# A nanobody against a thioredoxin family protein from Chloroflexota

What does the binder cover on this target? It sits over the stretch from His11 to Phe14, which includes part of the Cys-X-X-Cys motif typical of thioredoxin-like active sites, and over the neighboring loops. Much of that surface is greasy or neutral: Ala9, Cys12, Pro13, Phe14, Leu39 and the run Val50, Ala51, Ala52, Val53. Charges sit around it, with Asp17 and Glu40 acidic and Lys46 basic.

What does the binder bring? It is a nanobody, a single antibody domain with three variable loops, CDR1 to CDR3. In the starting model, Phe33 of CDR1 and Phe98 and Phe100 of CDR3 cover the greasy surface. Lys58 of CDR2 packs on Phe14, forms a salt bridge with Asp17 and hydrogen-bonds to the backbone of Pro13.

How far can the rankings be trusted? The structures are models, and each verdict on binding is a prediction that rests on how the modelled interface scores, not on a measurement.

Both chains are numbered sequentially from their first residue, not by an antibody scheme.

Target sequence: MALLQVVVAQHCPFCRDAEELARRARTWFPDLNIEILDLEADGAVKPDAVAAVPTFLLDGRVLALGNPRAEDLRRRLARRLAARCRGGGAHATYDPRDRS

Starting nanobody, the first parent sequence: QVQLQESGGGLVQPGGSLRLSCAASGSTVIPDFMGWYRQAPGKQRELVAAINSGGSTKYADSVKGRFTISRDNAKNTVYLQMNSLKPEDTAVYYCTAFDFGAIAGYWGQGTQVTVSS

Computed backbone of the complex, before any changes:
């Protein structure tokens, strides 16, 4: 199950918009897990890939910086989730019924 | 450690204009966000305008078309041009900035804006 993280900060006025976009993403992809990571919260650990807020991460890799348009976010999610399915196996064949 | 110094507040007649300035000092790093909040007596602090380092802006609905935020990244300074001022704009205006490298937000001391005949 894929994880969408939205990295935010309490003093960031643009970050509430990012949280709303993430909630909309659940309606497009119901199986998507969503986590809000507030960098100003006690015990928060900034992911190494993150250099700004807000930042959207899918399975730990940057998906979007700032607030993309909803259509753009949906398109990026669809592409990455499709690639995740193809790349999830340990092999890259287009004929899985390989015979000797 | 970032320090914010506000200027440009004061008393102005309805329909008048003011320009607020806020300089960030104590770091050579450009803050990721700078902006303005305001607080009238008995009310909660509200966002007025914000701008990120790339120039994208956000405004409260109540000030759209009348207020313009801009920033000078070379000076780490944000400006708020306030036109067509109304009595309901009367408030203490607070500058804010966010420094991603430090994971820290900052507030200025506030500057009074009073719109009265």
């Amino acid at each position: 199950m894929a994880l969408l993280q939205v990295v935010v900060a309490q003093h960031c006025p643009f970050c509430r918009d990012a949280e709303e976009l993430a909630r909309r993403a659940r309606t497009w992809f119901p199986d998507l897990n969503i986590e809000i990571l507030d960098l100003e919260a006690d015990g928060a650990v900034k992911p190494d890939a993150v250099a700004a807020v807000p930042t959207f991460l899918l399975d730990g890799r940057v998906l979007a910086l700032g607030n993309p348009r909803a259509e753009d976010l949906r398109r990026r999610l669809a592409r990455r989730l499709a690639a995740r399915c193809r790349g999830g196996g340990a092999h890259a064949t287009y004929d899985p019924r390989d015979r000797s | 450690q970032v320090q914010l110094q506000e200027s440009g507040g004061g008393l102005v007649q309805p329909g008048g204009s003011l320009r607020l300035s806020c300089a960030a000092s104590g770091s050579t790093v450009i803050p990721d966000f700078m902006g303005w909040y305001r607080q009238a007596p008995g009310k909660q602090r509200e966002l007025v305008a914000a701008i990120n380092s790339g120039g994208s802006t956000k405004y409260a609905d109540s000030v759209k078309g009348r207020f313009t935020i801009s920033r000078d990244n070379a000076k780490n300074t944000v400006y708020l041009q306030m036109n067509s001022l109304k009595p309901e704009d009367t408030a203490v205006y607070y500058c804010t900035a966010f420094d991603f490298g430090a994971i820290a937000g900052y507030w200025g001391q506030g500057t009074q804006v009073t719109v009265s005949s």

## K58N

What happens when Lys58, in CDR2 of the binder, becomes asparagine?

The variant ranks worse, so the parent sequence stays. In the parent, Lys58 packs on the target's Phe14, pairs with Asp17 and hydrogen-bonds to the backbone of Pro13. The model finds no reliable placement for Asn58, so its new contacts cannot be read. A likely reason for the drop is that asparagine has no positive charge to offer Asp17.

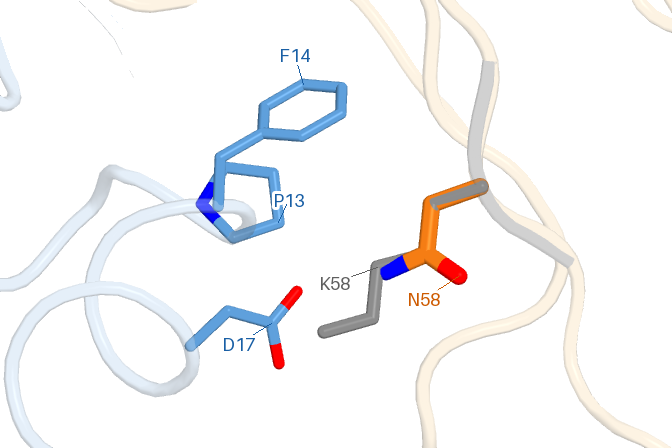
Close-up of K58N laid onto the earlier design's pose, with the old side chain in gray, the new one in orange and target residues Pro13, Phe14 and Asp17 in blue. Each close-up shows one of several predicted models, with close polar atoms joined by dashes; some don't hold up in repeat predictions, and the text doesn't count them.

## G105T

Gly105 lies in CDR3 and has no side chain. What does a threonine do there?

This variant ranks better and becomes the parent sequence. Gly105 only grazes the target's His11 and Glu40. Thr105 packs on His11 and hydrogen-bonds to Glu40 through both its side chain and its backbone. Elsewhere, the binder's Asp32 now touches Ala52 and hydrogen-bonds to the backbone of Val53, and Phe33 reaches His11. The gain probably comes from a small polar side chain meeting the acidic Glu40.

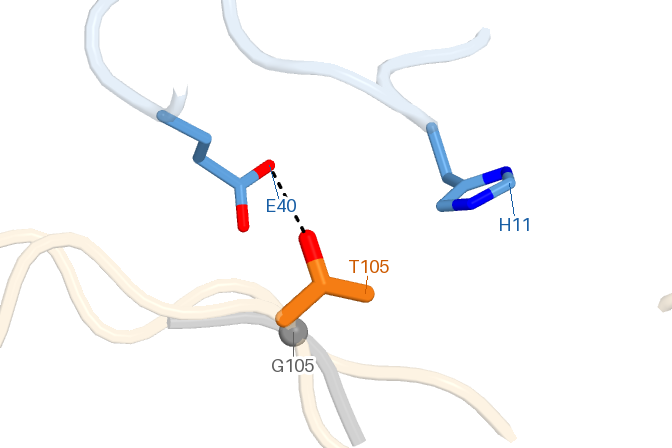
Close-up of G105T with target residues His11 and Glu40.

## F33W and K58W

Can tryptophan, the largest side chain, replace both Phe33 in CDR1 and Lys58 in CDR2?

The pair ranks far worse, and the parent sequence is kept. Phe33 had been packing on His11, Cys12, Pro13, Phe14 and Val53 of the target, while Lys58 touched Pro13 and Phe14 and held its salt bridge with Asp17. Neither tryptophan settles into a dependable modelled position. K58W removes a positive charge facing Asp17, which may contribute, but the pair does not show how much each substitution costs.

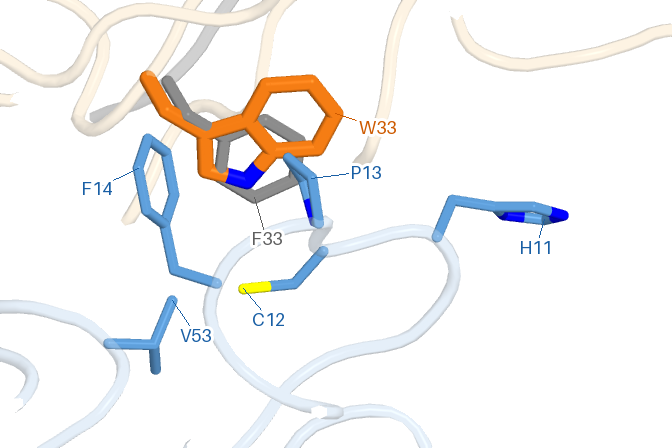
Close-up of F33W with target residues His11, Cys12, Pro13, Phe14 and Val53.

## D32E and I103E

Aspartate 32 in CDR1 becomes the slightly longer glutamate, and Ile103 in CDR3 becomes glutamate too. How does the variant fare?

It ranks worse, and the parent sequence stands. Asp32 packs on the target's Ala52 and hydrogen-bonds to the backbone of Val53; Glu32 keeps the first contact and loses the second. Glu103 still packs on Leu39, as Ile103 did. Setting a charged side chain against greasy Leu39 is plausibly unfavorable, though the lost hydrogen bond at position 32 could matter as much.

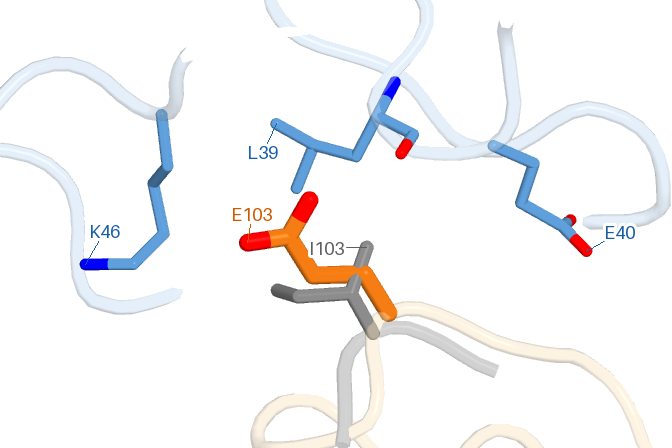
Close-up of I103E with target residues Leu39, Glu40 and Lys46.

## F33D and F100I

What if two aromatic residues go at once, Phe33 in CDR1 to aspartate and Phe100 in CDR3 to isoleucine?

The variant ranks worse and is not carried forward. Of Phe33's five target contacts, Asp33 keeps only Phe14. Ile100 holds on to Lys46, Ala51 and Ala52 but gives up Leu39 and Val50. Other losses follow: Lys58 leaves Pro13, Phe98 leaves Glu40, and Thr105 loses its backbone hydrogen bond to Glu40. Both new side chains are smaller than phenylalanine, which probably leaves greasy surface less well covered.

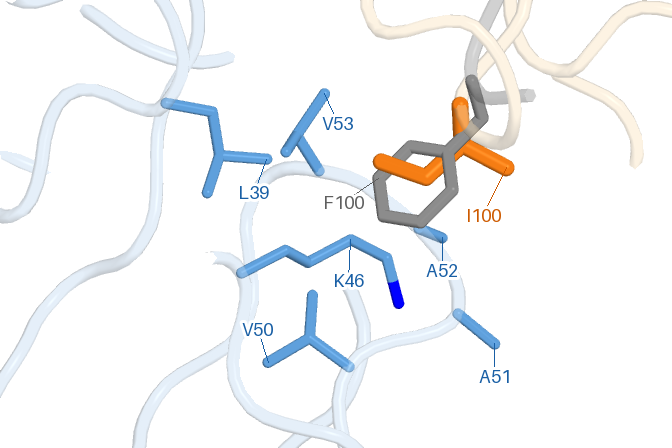
Close-up of F100I with target residues Leu39, Lys46, Val50, Ala51, Ala52 and Val53.

## P31F and G101N

Pro31 in CDR1 becomes phenylalanine, and Gly101 in CDR3 becomes asparagine. Does either matter to the interface?

Together they rank better, and both enter the parent sequence. The contacts do not say why. Neither position has a steady target contact before or after the change. The differences lie elsewhere and are mixed: Ile103 now also packs on the target's Glu40, while Thr105 no longer packs on His11. The two substitutions arrive together, so the credit cannot be divided.

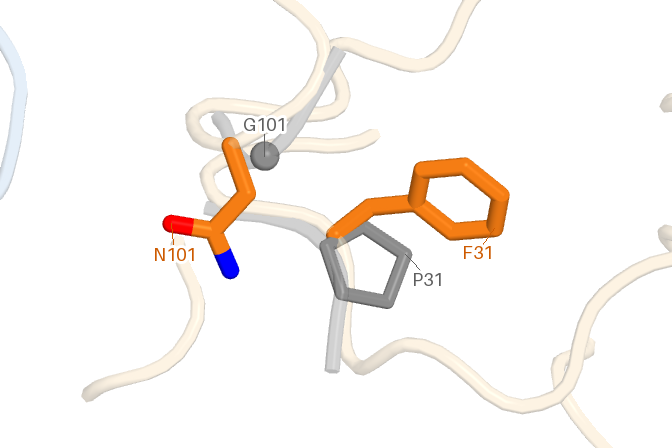
Close-up of P31F and G101N, with no target residue close enough to be drawn.

## K58S

How does the small, neutral serine do in place of Lys58 in CDR2?

It ranks far worse, leaving the parent sequence unchanged. Lys58 packs on Pro13 and Phe14 of the target and forms a salt bridge with Asp17. Ser58 keeps only the packing on Phe14. Serine is both shorter and uncharged, so the loss of reach and of the charge pairing probably act together.

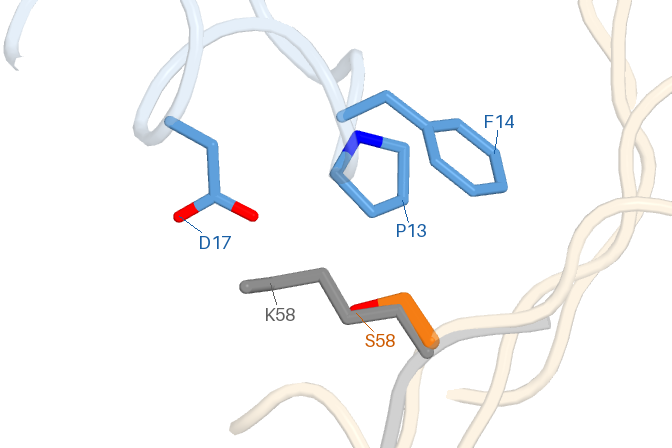
Close-up of K58S with target residues Pro13, Phe14 and Asp17.

## I103F

Ile103 in CDR3 is already greasy. Is the larger, aromatic phenylalanine an improvement?

No: the variant ranks worse, and isoleucine stays in the parent sequence. Yet the contact picture hardly looks poorer. Phe103 keeps Leu39 of the target and trades Glu40 for Lys46, while Thr105 again packs on His11. These contacts do not explain the result. Extra bulk may fit poorly here, but that is only a guess.

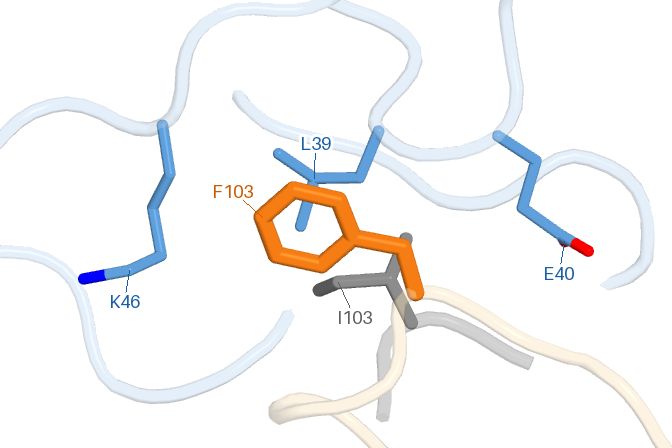
Close-up of I103F with target residues Leu39, Glu40 and Lys46.

## D32N and I103A

Here Asp32 in CDR1 loses its charge by becoming asparagine, and Ile103 in CDR3 shrinks to alanine. What is the combined effect?

The variant ranks better, and both substitutions join the parent sequence. Asn32 retains the packing on the target's Ala52 and the hydrogen bond to the backbone of Val53, and it also packs on Val53. Ala103 still touches Leu39 but leaves Glu40. Asn101 gains a backbone hydrogen bond to Lys46. A neutral asparagine plausibly suits the greasy surroundings of Ala52 and Val53, but the pair does not separate its effect from that of I103A.

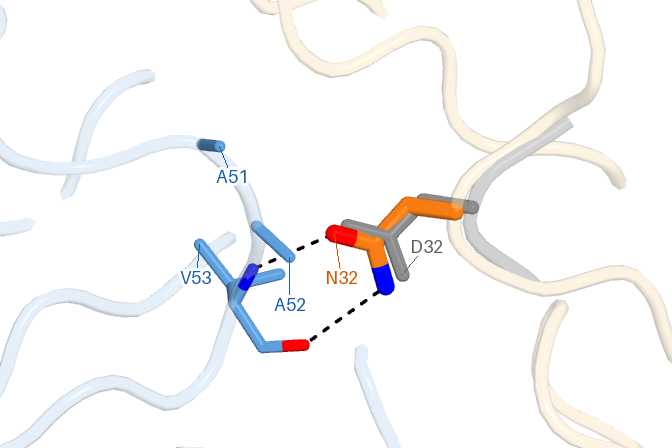
Close-up of D32N with target residues Ala51, Ala52 and Val53.

## F33W and T105N

Tryptophan replaces Phe33 in CDR1, this time alongside asparagine for Thr105 in CDR3. Where does that leave the design?

It ranks far worse, so the parent sequence holds. Trp33 keeps His11, Cys12, Pro13 and Phe14 of the target but loses Val53. Asn105 loses the hydrogen bond to Glu40 and merely brushes Gln10 and His11. Phe98 also leaves Glu40, and Ala103 leaves Leu39. Asparagine is polar too, so polarity alone does not seem to be enough at position 105.

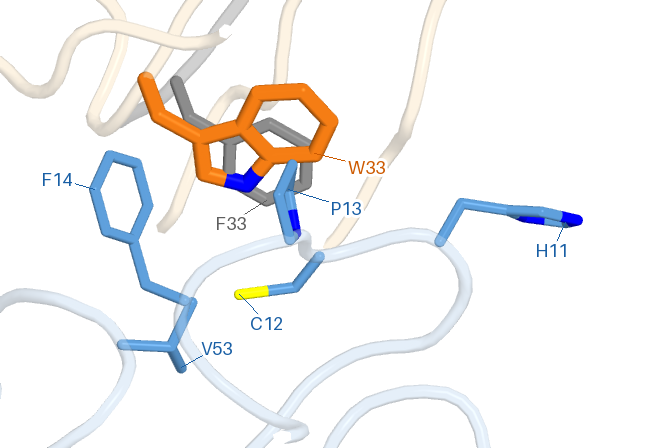
Close-up of F33W with target residues His11, Cys12, Pro13, Phe14 and Val53.

## I51L and F100K

Ile51 in CDR2 becomes its near twin leucine, while Phe100 in CDR3 becomes lysine. How does this variant rank?

Far worse, and nothing is carried forward. Leu51 does what Ile51 did, only grazing the target's Phe14. Position 100 changes much more: Phe100 packs on Leu39, Lys46, Val50, Ala51, Ala52 and Val53, and Lys100 keeps only Val50 and Ala51. The backbone hydrogen bond from Asn101 to Lys46 also disappears. A positive charge is probably a poor match for this mostly greasy patch, which has a lysine of its own.

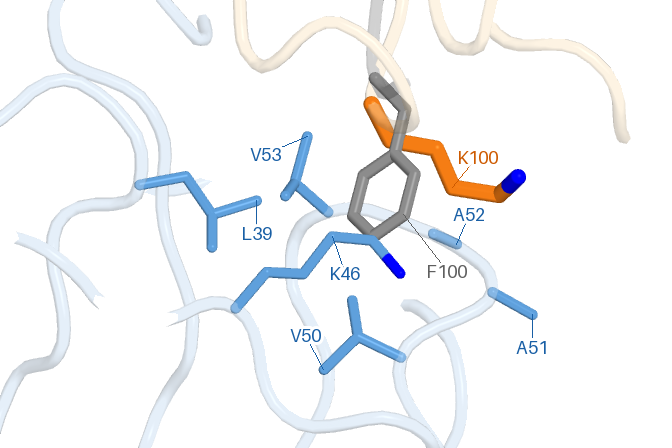
Close-up of F100K with target residues Leu39, Lys46, Val50, Ala51, Ala52 and Val53.

## A103K and T105L

Two CDR3 positions change together: Ala103 to lysine and Thr105 to leucine. What follows?

The variant ranks worse, and the parent sequence remains. Lys103 only skims the target's Leu39 and Glu40, where Ala103 packed on Leu39. Leu105 still packs on His11 but loses the hydrogen bond to Glu40, as its greasy side chain cannot form one. Lys58 gains a hydrogen bond to the backbone of Pro13. Against that, Tyr37 loses one to the backbone of His11, Phe98 leaves Glu40, and Asn101 loses its bond to Lys46.

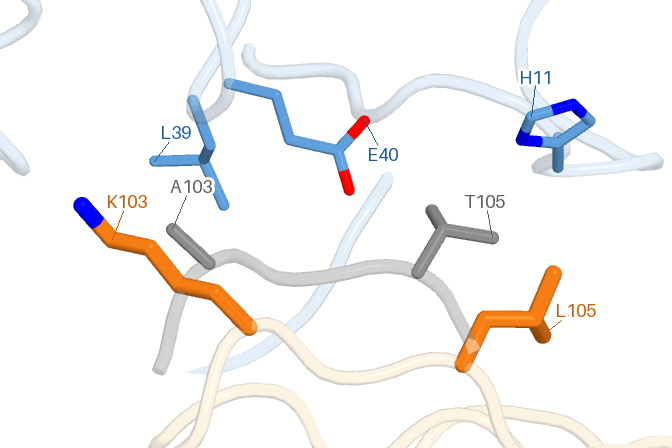
Close-up of T105L and A103K with target residues His11, Leu39 and Glu40.

## T105Y

Tyrosine carries a hydroxyl group, as threonine does, but on a much larger aromatic side chain. Can it take over from Thr105 in CDR3?

It ranks worse on its own, and threonine stays. Tyr105 still packs on the target's His11, but its hydrogen bond now goes to the backbone of Cys12 instead of to Glu40. Three neighboring contacts vanish: Tyr37 with the backbone of His11, Phe98 with Glu40, and Ala103 with Leu39. The larger side chain may disturb the packing around it.

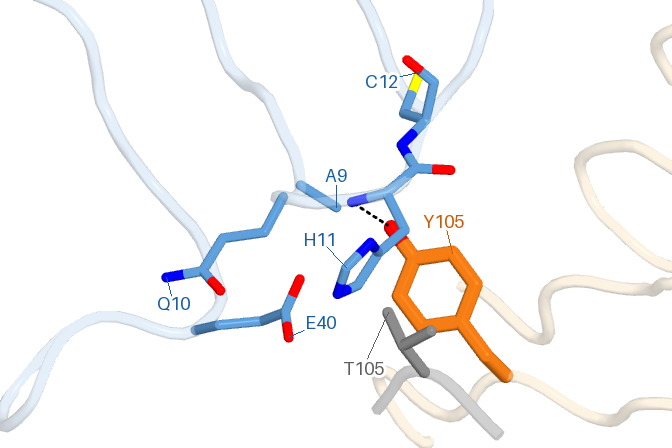
Close-up of T105Y with target residues Ala9, Gln10, His11, Cys12 and Glu40.

## N52I and F98V

Asn52 in CDR2 becomes isoleucine, and Phe98 in CDR3 becomes valine. Does the interface tolerate two greasy replacements?

The prediction is that it does not: the variant ranks far worse and the parent sequence is kept. Asn52 packs on the target's Phe14, and Phe98 on Ala9, Glu40 and Val53. Neither replacement has a trustworthy modelled position, so no new contacts can be described. Valine is much smaller than phenylalanine and may cover less of the surface, but the share owed to each substitution is unknown.

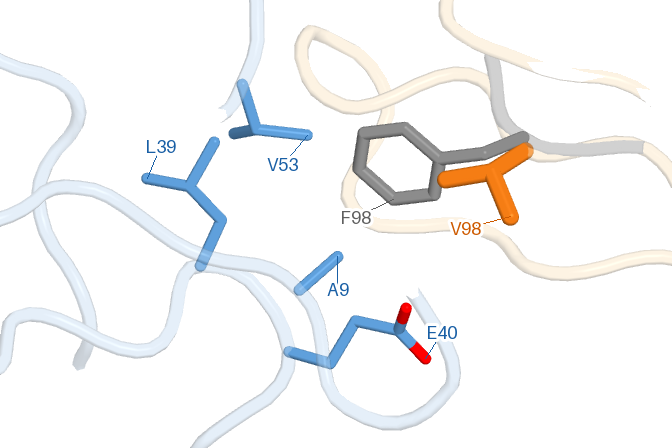
Close-up of F98V laid onto the earlier design's pose, with target residues Ala9, Leu39, Glu40 and Val53.

## I51L and N52V

What if two neighbors in CDR2 change, Ile51 to leucine and Asn52 to valine?

This one ranks worse and is set aside. The direct contacts survive: Leu51 still grazes Phe14 of the target, and Val52 still packs on it. Lys58 even gains a hydrogen bond to the backbone of Pro13. The one recorded loss is indirect, as Phe33 no longer packs on Phe14. That may contribute, but the contacts do not settle the cause.

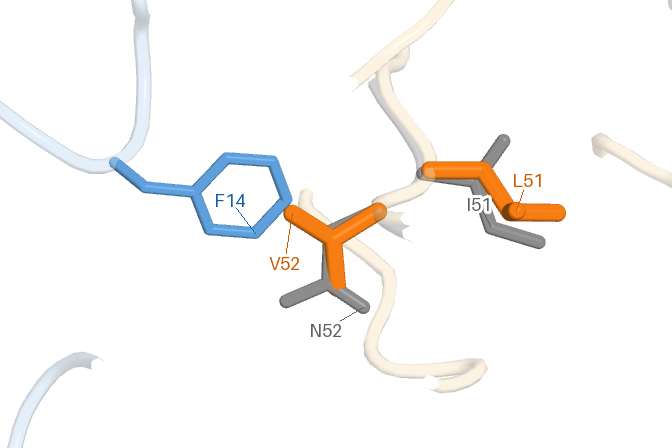
Close-up of N52V and I51L with target residue Phe14.

## S56D

Ser56, also in CDR2, becomes the negatively charged aspartate. Does the added charge register?

Hardly: the variant ranks about level with the parent sequence, which is retained. Ser56 barely meets the target's Phe14, and Asp56 does no more. With so little contact on either side of the change, a neutral outcome is unsurprising.

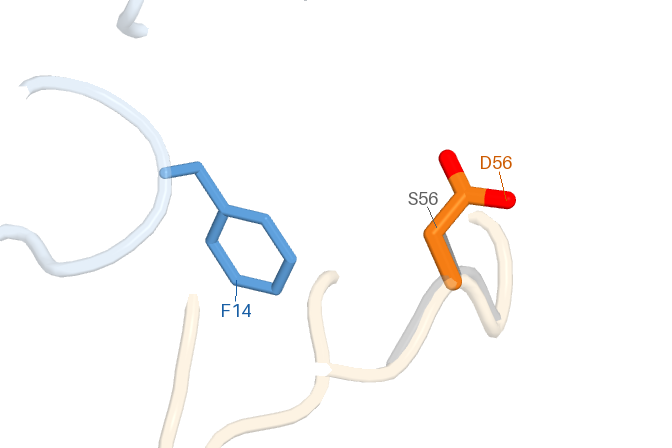
Close-up of S56D with target residue Phe14.

## K58V

Valine is greasy and uncharged. How does it serve in place of Lys58 in CDR2?

The variant ranks worse, and lysine keeps its place. Val58 still packs on both Pro13 and Phe14 of the target, just as Lys58 does. What goes missing is the salt bridge with Asp17. Since the packing partners are unchanged, the lost charge is the likeliest reason for the lower rank.

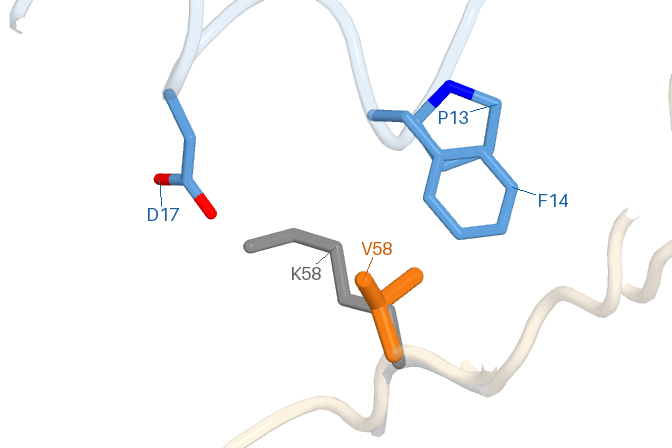
Close-up of K58V with target residues Pro13, Phe14 and Asp17.

## A50V and A103S

Ala50 in CDR2 grows to valine, and Ala103 in CDR3 becomes serine. What do these two small steps do?

They rank worse together, and the parent sequence is unchanged. Val50 packs on the target's Pro13 and Phe14, as Ala50 did. Ser103 keeps Leu39 and adds a hydrogen bond to Lys46. The losses are in CDR1: Asn32 leaves Val53, and Phe33 leaves Pro13 and Phe14. The bulkier valine may be crowding Phe33, though the pair leaves this uncertain.

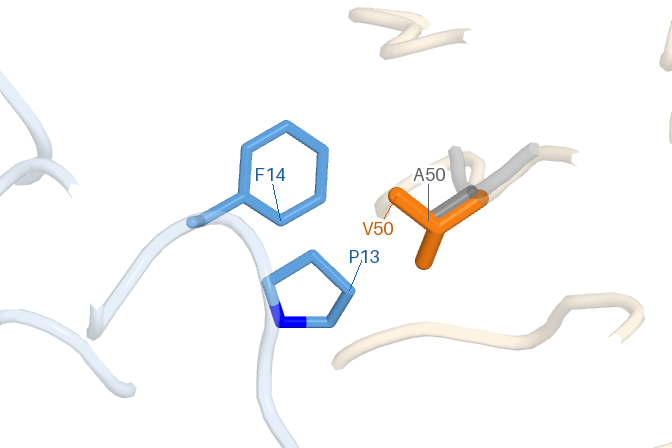
Close-up of A50V with target residues Pro13 and Phe14.

## S56G and T105N

Ser56 in CDR2 is reduced to glycine, and asparagine replaces Thr105 in CDR3. How does this pair compare?

It ranks far worse, and the parent sequence stands. Gly56 grazes the target's Phe14 just as Ser56 did. Asn105, by contrast, gives up firm packing on His11 and the hydrogen bond to Glu40 for marginal contact with both. The contact losses point to position 105, but the two substitutions were not separated.

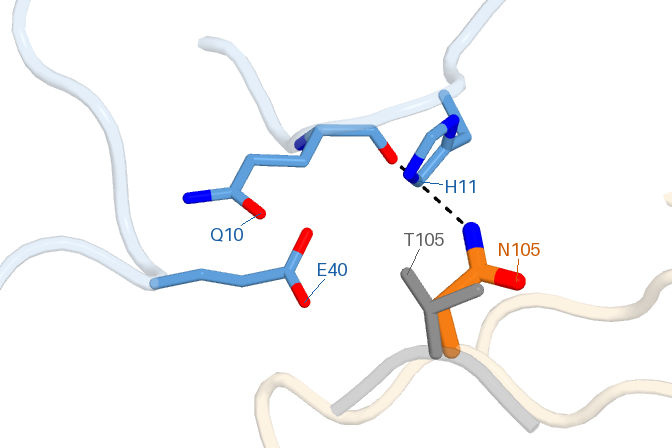
Close-up of T105N with target residues Gln10, His11 and Glu40.

## Which design comes out on top?

The best design is the parent sequence that emerged from D32N and I103A. It differs from the starting nanobody by P31F, D32N, G101N, I103A and G105T, and it ranks far better than that start. Confidence in its predicted interface is moderate.

Final nanobody: QVQLQESGGGLVQPGGSLRLSCAASGSTVIFNFMGWYRQAPGKQRELVAAINSGGSTKYADSVKGRFTISRDNAKNTVYLQMNSLKPEDTAVYYCTAFDFNAAATYWGQGTQVTVSS

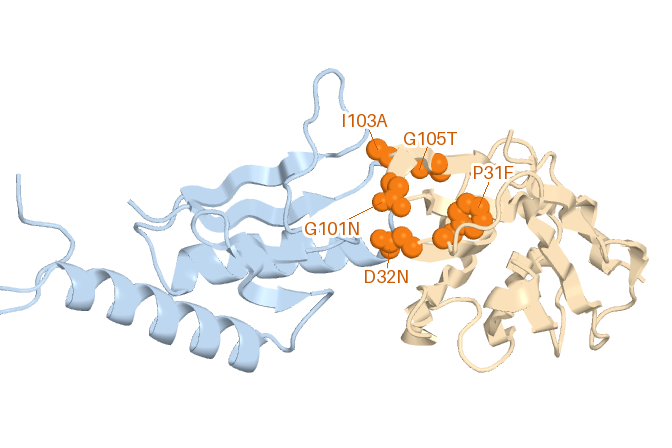
The whole final complex, with the target in pale blue, the binder in pale orange and the side chains that differ from the start as orange spheres.

## What does this target want from a binder?

Which position gives the clearest lesson? It is 58. The predictions favor a lysine there, close to Asp17 and packed on Pro13 and Phe14. Asparagine, serine and valine each rank worse on their own, and valine does so even with its packing intact. Keep the positive charge.

What belongs at 105? A small side chain that can both pack on His11 and hydrogen-bond to Glu40. Threonine beats glycine, and tyrosine falls behind threonine, each as a single change. Asparagine and leucine also do poorly, though only in pairs.

What should cover the greasy surface? The predictions favor phenylalanine at 33, 98 and 100. Every replacement tried there ranks worse, whether smaller, charged or, at 33, larger. All were made alongside other substitutions, so the cost of each remains uncertain.

How should position 103 meet Leu39? Probably with something small and uncharged. Phenylalanine ranks worse than isoleucine on its own, and alanine is part of an improvement. Glutamate, lysine and serine appear only in losing pairs.

And the remaining positions? Asparagine at 32 keeps the hydrogen bond to the backbone of Val53 without carrying a charge, while the longer glutamate loses it. Alanine at 50 and asparagine at 52 are best left alone, on evidence from pairs only. Position 56 seems indifferent to aspartate. P31F and G101N help as a pair, for reasons the contacts do not reveal.

What is best avoided? Removing the charge at 58, putting charges against the greasy patch, and judging a substitution by its number of contacts: I103F shows that a design can keep plenty of them and still rank worse.